The target is an Enterococcus transposase IS111A/IS1328/IS1533 N-terminal domain-containing protein.

Target sequence, possibly a single domain: MTFIFAFDVSKGKSYKVLYHNQQCLTEGKVCHNQEEFRQLLEEITVLPETPEIIFEATGVSSRPLEKFCQNNRLAYCLLNFLERDILALSYHLKLNKRREQNQPLHYLYKRAVLL

Starting nanobody, numbered sequentially along the chain: QVQLQESGGGLVMTGGSLRLSCAVSGRTSSINTMAWFRQAPGKEREFVSGMWVSVDLPYSADSVKDRFTISRDKTKNTVYLQMNSLKPEDTAVYYCAANVNKDGSTGIGRKYFDYWGQGTQVTVSS

Predicted starting complex, target first:
Amino acid sequence: MTFIFAFDVSKGKSYKVLYHNQQCLTEGKVCHNQEEFRQLLEEITVLPETPEIIFEATGVSSRPLEKFCQNNRLAYCLLNFLERDILALSYHLKLNKRREQNQPLHYLYKRAVLL
Amino acid sequence: QVQLQESGGGLVMTGGSLRLSCAVSGRTSSINTMAWFRQAPGKEREFVSGMWVSVDLPYSADSVKDRFTISRDKTKNTVYLQMNSLKPEDTAVYYCAANVNKDGSTGIGRKYFDYWGQGTQVTVSS
Repeated sequence: MTFIFAFDVSKGKSYKVLYHNQQCLTEGKVCHNQEEFRQLLEEITVLPETPEIIFEATGVSSRPLEKFCQNNRLAYCLLNFLERDILALSYHLKLNKRREQNQPLHYLYKRAVLL
Repeated sequence: QVQLQESGGGLVMTGGSLRLSCAVSGRTSSINTMAWFRQAPGKEREFVSGMWVSVDLPYSADSVKDRFTISRDKTKNTVYLQMNSLKPEDTAVYYCAANVNKDGSTGIGRKYFDYWGQGTQVTVSS
């Protein structure tokens, strides 16, 4: 459980961040379409270990990513709206900053895994 | 502004081994990942093996992960691909590629690699 793929879901797209041992390895946008999901699946399958996948439950906006995970038998953890707000207040800025600090990522990682 | 030059390709018998090298120059501090891709005649370019250079962490396609090993020599700015137990289906042009962080968006998919070498031919005969 050393790889975490976190997604910040928006309408029609997500911002993805891949973590390993609390270090951001890659990040970027993924549009919610067939070709980009195919590429995302390829990125997941080449990892040394199957990642934990986490994102917020935003209803309509998160359904395409949830369907992607279900269709490919990928385990995922949904954060509810309240949990997302609490973590985003302390963590969201650092999720978009690659080289600042590593401590807040540890808390988000542990909470996401437990959910 | 990254330059990549492959070497070490050639003809080898089935079951043999070969080590490819990729000399890296230019603004190497901006590199996020290094990877090897290959392209056989009439086929699309496919991922082989890569690594995140900041932590020397490898990742590989399932078809080669038990036979190919990527590594790096920091002092020589060189990335290697050790290929063991070679098969005829490994015959291809092998390309070294680099993903650099130019706009905060990085990844390991093919679309993230903007810098490519010229390629080196590997031919595995039966």

All structures and binding outcomes here are computed predictions, and none has been measured.

The first candidate makes the nanobody changes Trp52Arg, Val55Ile and Tyr112Lys, and its predicted affinity is far below that of the starting baseline. In CDR2, Trp52 rests against target Leu18, Leu25, Thr26 and Leu47, while binder Val55 and Tyr112 make only glancing contact. The candidate has no reliable pose, plausibly because arginine brings charge into a leucine-rich patch.

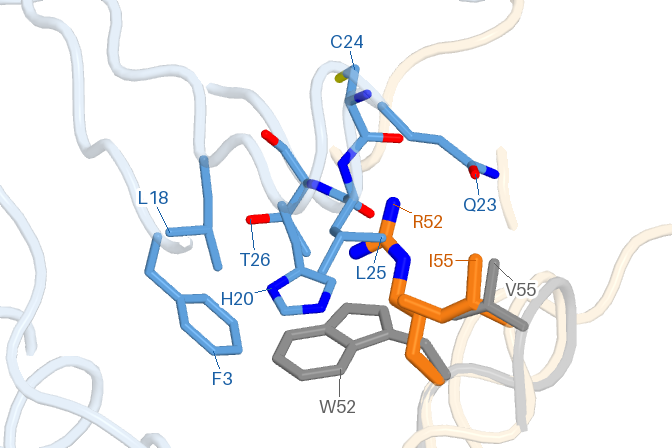
Trp52Arg and Val55Ile laid onto the baseline pose near target Leu18, Gln23 and Leu25, with old side chains gray, new ones orange and target residues blue. Here and below, any dashes link polar atoms that lie close in one sampled model; some don't hold up in repeat predictions, and the text doesn't count them.

With Thr33Ile and Gly109Leu, the complex is predicted to form about as readily, so the baseline stays. Position 33 in CDR1 makes no lasting contact either way, and position 109 in CDR3 goes from grazing target Glu43 to grazing Gln39. The pose shifts, and new hydrogen bonds to target Gln23, Cys24 and Thr45 may offset lost bonds to Glu27 and a lost salt bridge to Glu36.

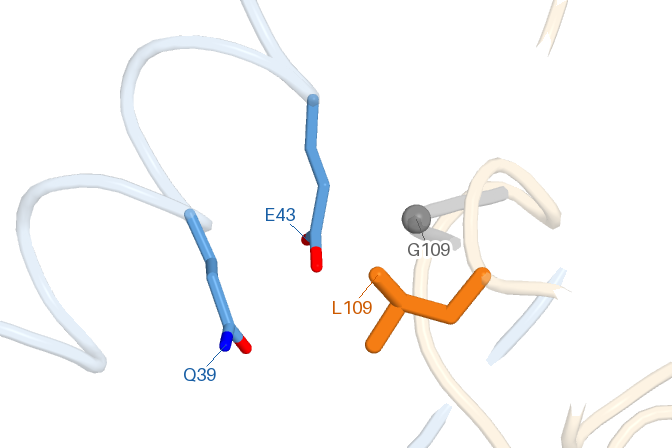
Gly109Leu beside target Gln39 and Glu43.

The Trp52Arg, Asn101Asp and Thr106Ser candidate shows greatly reduced predicted binding. In the baseline CDR3, Asn101 has no stable contact and Thr106 hydrogen-bonds to the backbone of target Glu27. The candidate cannot be placed with confidence, and the recurrence of Arg52 makes it the main suspect.

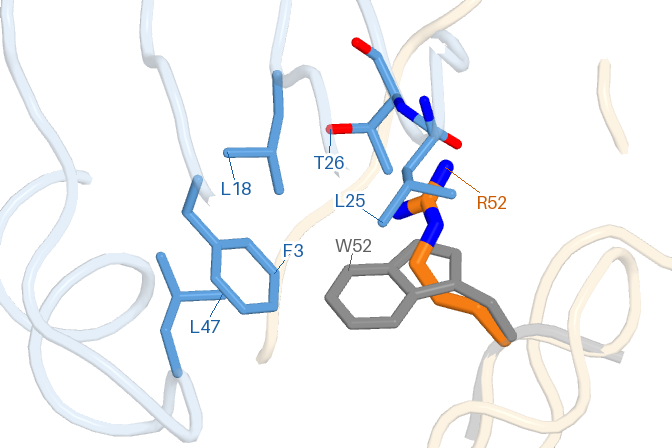
Trp52Arg laid onto the baseline pose near target Leu18, Leu25 and Leu47.

For Asn32Ser with Gly104Ala, predicted affinity is lower. Ser32 loses the hydrogen bond from Asn32 to the backbone of target Leu25, perhaps because serine is too short. Position 104 moves from skimming target Tyr15 and Glu27 to skimming Thr26. In the shifted pose, binder Ile108 gains packing, but Trp52 leaves target Thr26 and binder Thr106 releases target Glu27.

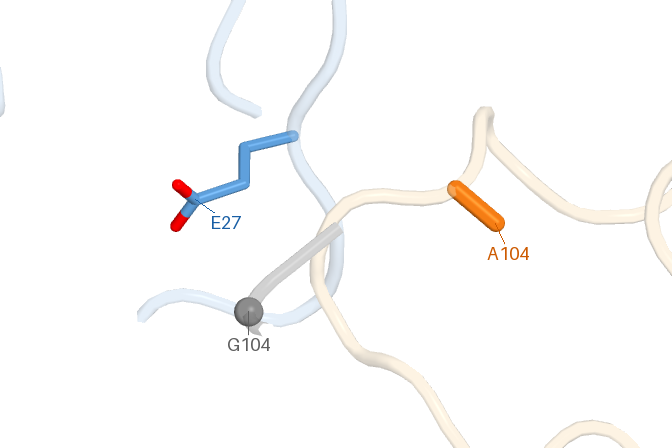
Gly104Ala near target Glu27, with the old binder laid onto the new pose.

After Trp52Phe, Val55Asn and Leu57Trp, the complex is expected to form far less readily. Phe52 keeps the tryptophan's partners, Asn55 remains peripheral, and Trp57 adds target Pro48 to the leucine's contacts with Phe3 and His20. These contacts do not explain the drop.

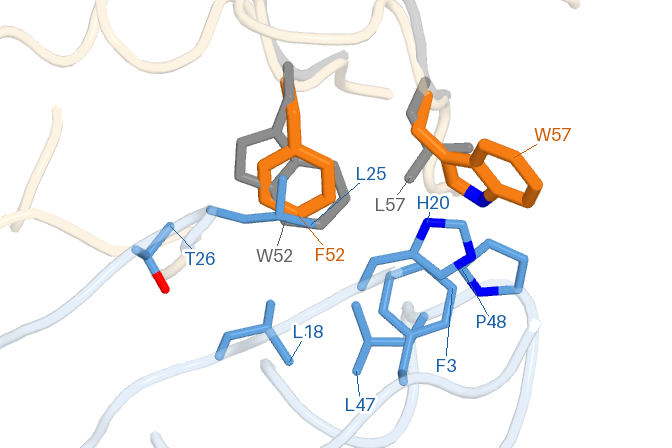
Trp52Phe and Leu57Trp among target Phe3, His20, Leu25 and Pro48.

The Asn32Gln, Ile108Tyr and Gly109Tyr candidate shows much weaker modelled binding. It alters the side chain that bonds to target Leu25 and puts large rings where binder Ile108 lies against target Glu43 and binder Gly109 just reaches it. Crowding is possible, but there is no dependable pose to check.

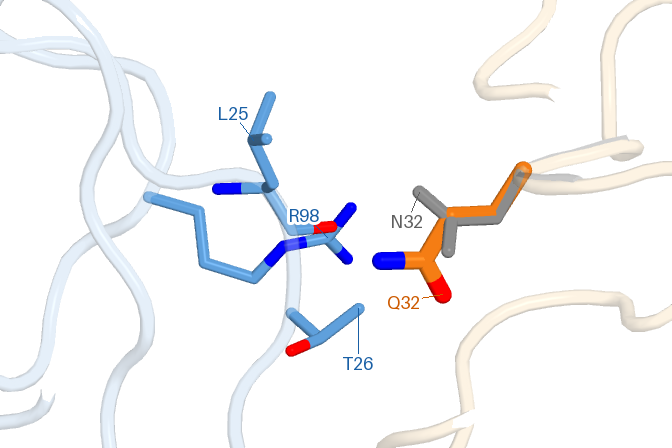
Asn32Gln laid onto the baseline pose near target Leu25, Thr26 and Arg98.

With Leu57Tyr, Tyr59Met and Gly104Tyr, computed affinity is far lower. In the baseline, Leu57 covers target Phe3 and His20, binder Tyr59 covers target Val46, and binder Gly104 lies near target Glu27. No convincing complex emerges, and the effects cannot be separated.

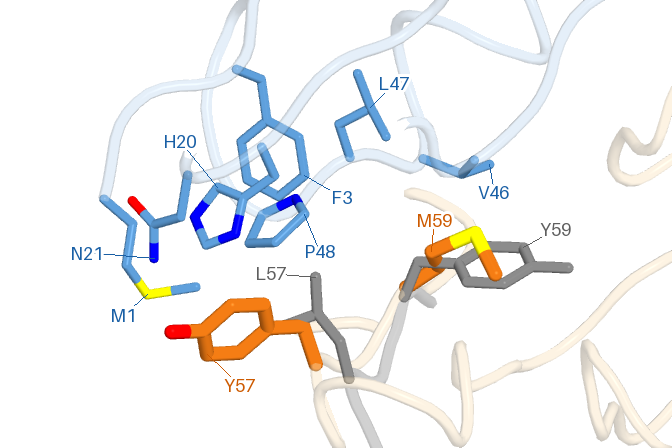
Leu57Tyr and Tyr59Met with target Phe3, His20 and Val46.

Upon Tyr59Glu and Tyr112Phe, the complex is predicted to form much less readily, and its pose is uncertain. Binder Tyr112 only brushes target Lys16, Lys29 and Glu43, so the likelier cost is replacing the ring against target Val46 with a charge.

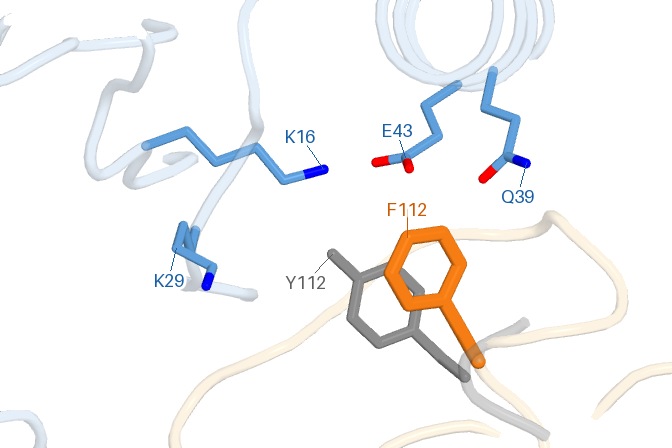
Tyr112Phe laid onto the baseline pose near target Lys16, Lys29 and Glu43.

The Trp52Val, Pro58Gln and Gly107Leu candidate shows sharply reduced predicted binding, with no trustworthy pose. Valine may be too small to cover the target's leucine patch. Binder Pro58 and Gly107 only graze target Pro48 and Thr26 respectively, though they may help shape their loops.

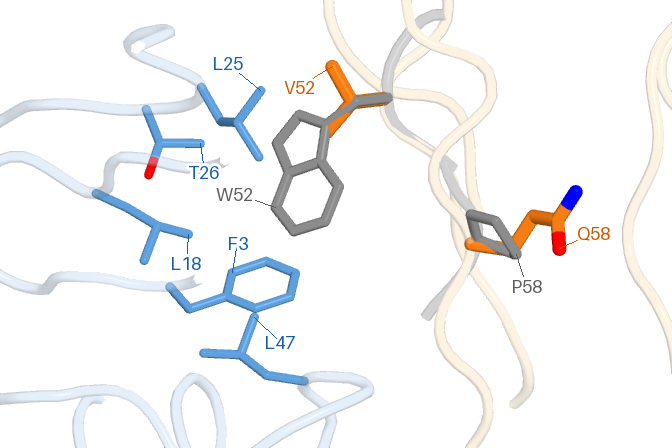
Trp52Val and Pro58Gln laid onto the baseline pose near target Leu18, Leu25 and Leu47.

For Trp52Phe, Leu57Ile and Asp103Glu, predicted affinity is higher, and this candidate becomes the baseline. Phe52 and Ile57 keep their predecessors' partners, while Glu103 just reaches target Glu27. Binder Ser54 gains a hydrogen bond to target Gln23, and binder Val55 and Thr106 settle against target Leu25 and Thr26 respectively. The reshaped hydrophobic pair may let the loops sit closer, but no single change is isolated.

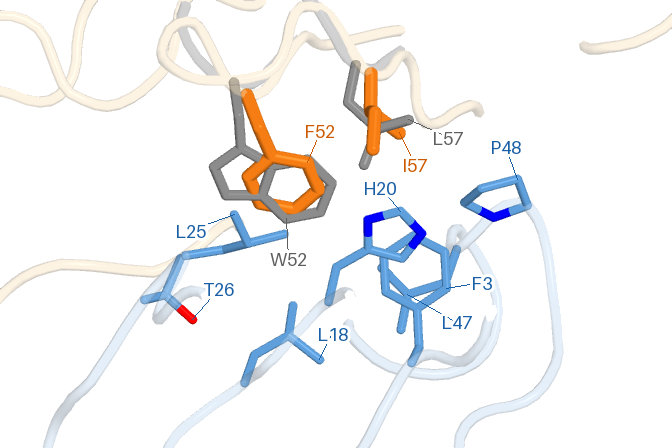
Trp52Phe and Leu57Ile among target Phe3, Leu18, His20 and Leu25.

With Phe52Tyr, Ile57Leu and Gly104Val, the modelled complex forms far less readily. Leu57 keeps the same partners and Val104 gains a backbone hydrogen bond with target Glu27, but binder Tyr52 loses target Thr26 and Leu47. The new contacts of binder Ser54 and Val55 also disappear. The added hydroxyl may suit the nonpolar patch poorly.

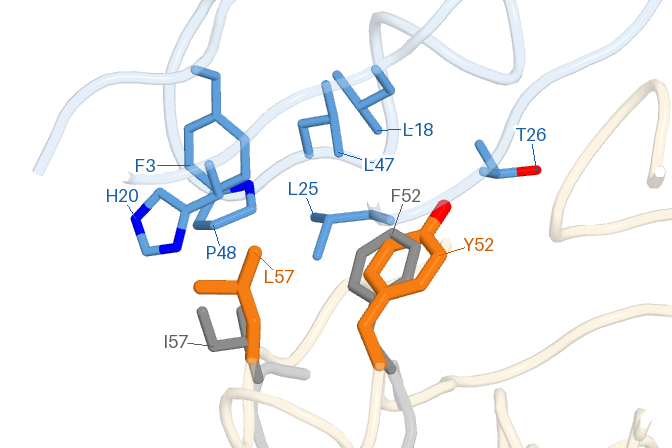
Phe52Tyr and Ile57Leu among target Phe3, Leu25, Thr26 and Leu47.

The Tyr59Lys and Glu103Asn candidate shows far poorer predicted binding and cannot be reliably placed. Binder Glu103 has little contact to lose, whereas Tyr59 rests on target Val46. Together with the earlier glutamate, this suggests that neither charge suits position 59.

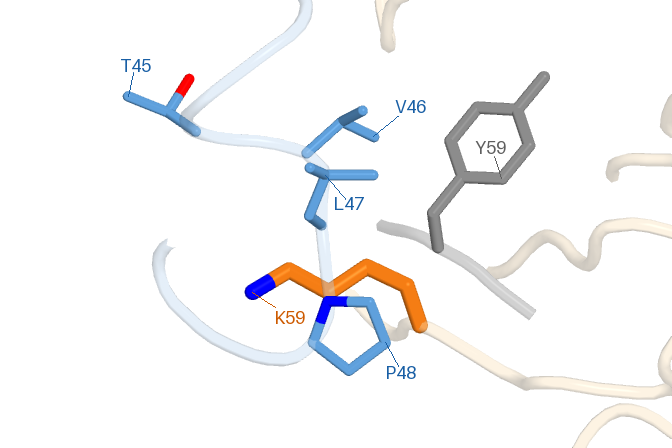
Tyr59Lys beside target Thr45, Val46, Leu47 and Pro48.

For Tyr59Met, Thr106Gln and Lys111His, computed affinity is similar, and the baseline stays. Met59 contacts target Val46 and adds Leu47, suggesting that a ring is not essential here. Binder Gln106 keeps the hydrogen bonds to target Glu27 and adds packing against it. On the other hand, binder His111 loses the salt bridge to target Glu36, and binder Glu103 approaches the like charge of target Glu27.

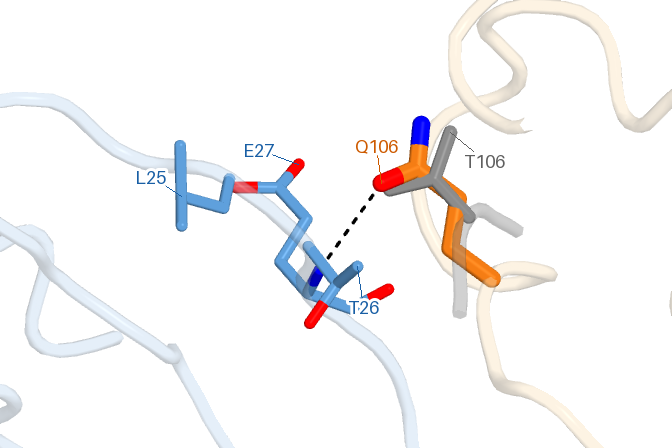
Thr106Gln beside target Leu25, Thr26 and Glu27.

Upon Ser54Pro, Tyr59Trp and Gly104Ile, the complex is expected to form far less readily, and no credible pose is found. Proline lacks the hydroxyl with which binder Ser54 bonds to target Gln23. Tryptophan may be too bulky beside target Val46, and isoleucine may crowd the spot where glycine skims target Tyr15, Glu27, Gly28 and Lys29. Any of the three could be responsible.

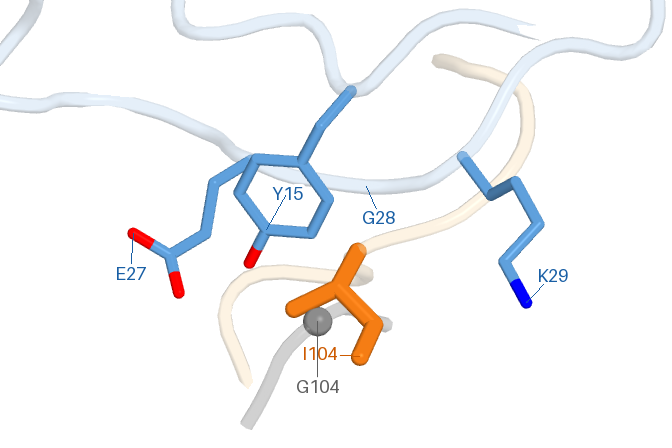
Gly104Ile laid onto the baseline pose near target Tyr15, Glu27, Gly28 and Lys29.

The Thr106Ser and Gly109Leu candidate shows improved predicted binding, and both changes enter the baseline. Position 106 gives up target Thr26 and Glu27 to lie against Glu43. Binder Leu109 packs against target Gln39, where glycine only grazed Glu43, and framework Lys65 bonds to the backbone of target Thr45. A better fit along this target helix may explain the gain, despite binder Glu103 nearing the like charge of target Glu27. Both changes appeared earlier in candidates that did not improve, so context seems to matter.

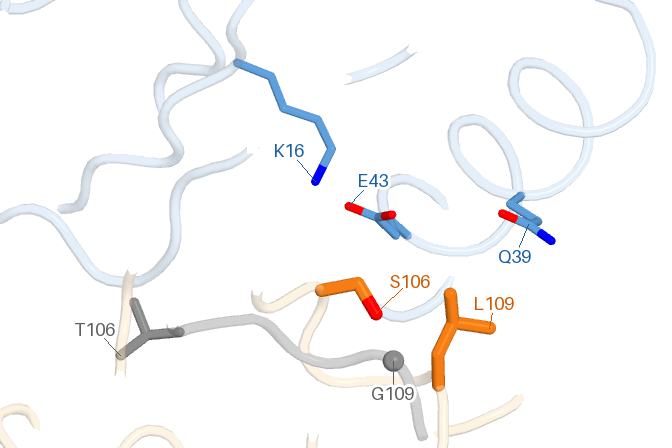
Thr106Ser and Gly109Leu near target Lys16, Gln39 and Glu43, with the old binder laid onto the new pose.

For Phe52Gln with Glu103Tyr, predicted affinity is far lower, and the pose is unresolved. Tyrosine removes the negative charge near target Glu27, but glutamine replaces the ring that covers target Leu18, Leu25 and Leu47 with a polar amide. Losing that nonpolar cover is the likelier cause.

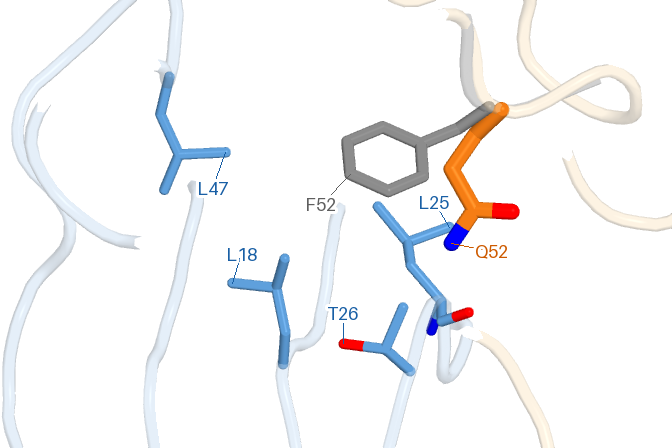
Phe52Gln laid onto the baseline pose near target Leu18, Leu25 and Leu47.

With Thr33Ile, Val53Leu and Gly107Thr, the complex is predicted to form more readily, and all three changes join the baseline. Binder positions 33 and 53 have no lasting target contact before or after, while Thr107 rests against target Thr26 where glycine had no stable partner. Binder Tyr59 adds target Leu47, and binder Ser106 trades packing against target Glu43 for a hydrogen bond to it. The backbone of binder Ser105 switches its hydrogen bond from target Glu27 to Lys16, and the like-charge contact of binder Glu103 disappears. Thr107 may help reseat CDR3, though the other two changes could contribute indirectly.

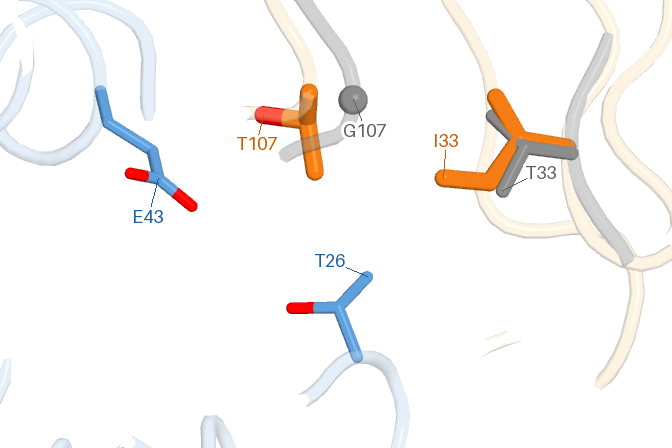
Gly107Thr and Thr33Ile with target Thr26 and Glu43.

This last candidate is the best overall, with a confidently modelled interface and predicted binding far better than the starting nanobody's. It carries Thr33Ile, Trp52Phe, Val53Leu, Leu57Ile, Asp103Glu, Thr106Ser, Gly107Thr and Gly109Leu.

Final nanobody: QVQLQESGGGLVMTGGSLRLSCAVSGRTSSINIMAWFRQAPGKEREFVSGMFLSVDIPYSADSVKDRFTISRDKTKNTVYLQMNSLKPEDTAVYYCAANVNKEGSSTILRKYFDYWGQGTQVTVSS

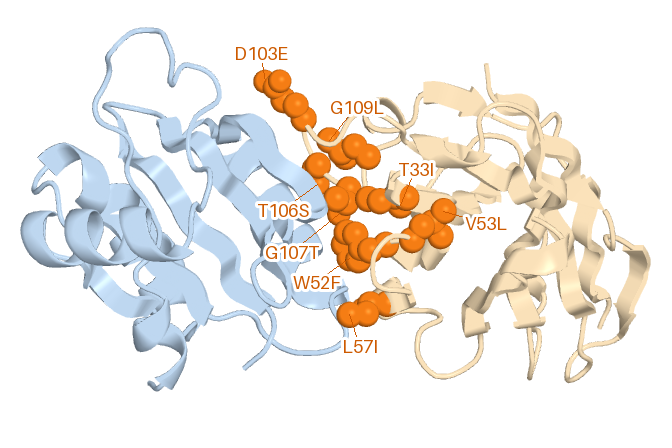
The whole final complex, with the target pale blue, the binder pale orange and the side chains that differ from the start as orange spheres.

Against this target, the predictions favor a nonpolar core supplied by CDR2. Binder Phe52 covers target Leu18, Leu25 and Leu47, binder Val55 adds cover on target Leu25, and binder Ile57 meets target Phe3, His20 and Pro48. Binder position 59 suits an uncharged side chain against target Val46 and Leu47, with tyrosine retained and methionine tolerated in one of two settings. Framework Phe47, Ser60 and Lys65 support this region through contacts with target Val46 and Thr45.

Around that core, the predictions favor hydrogen bonds from binder Asn32 and Ser54 to the target's Leu25 backbone and Gln23 respectively. In CDR3, they favor backbone bonds from Lys102 and Gly104 to target Glu27, small polar side chains at 106 and 107 for target Glu43 and Thr26, and aliphatic ones at 108 and 109 along the target helix from Gln39 to Val46.

On the binder, the predictions disfavor charged, polar or small replacements at 52, including tyrosine, as well as large rings at 57, 108 and 109, a charge or tryptophan at 59, and every tested replacement of Gly104. Each candidate combines several changes, so these preferences are inferences from the combinations tried.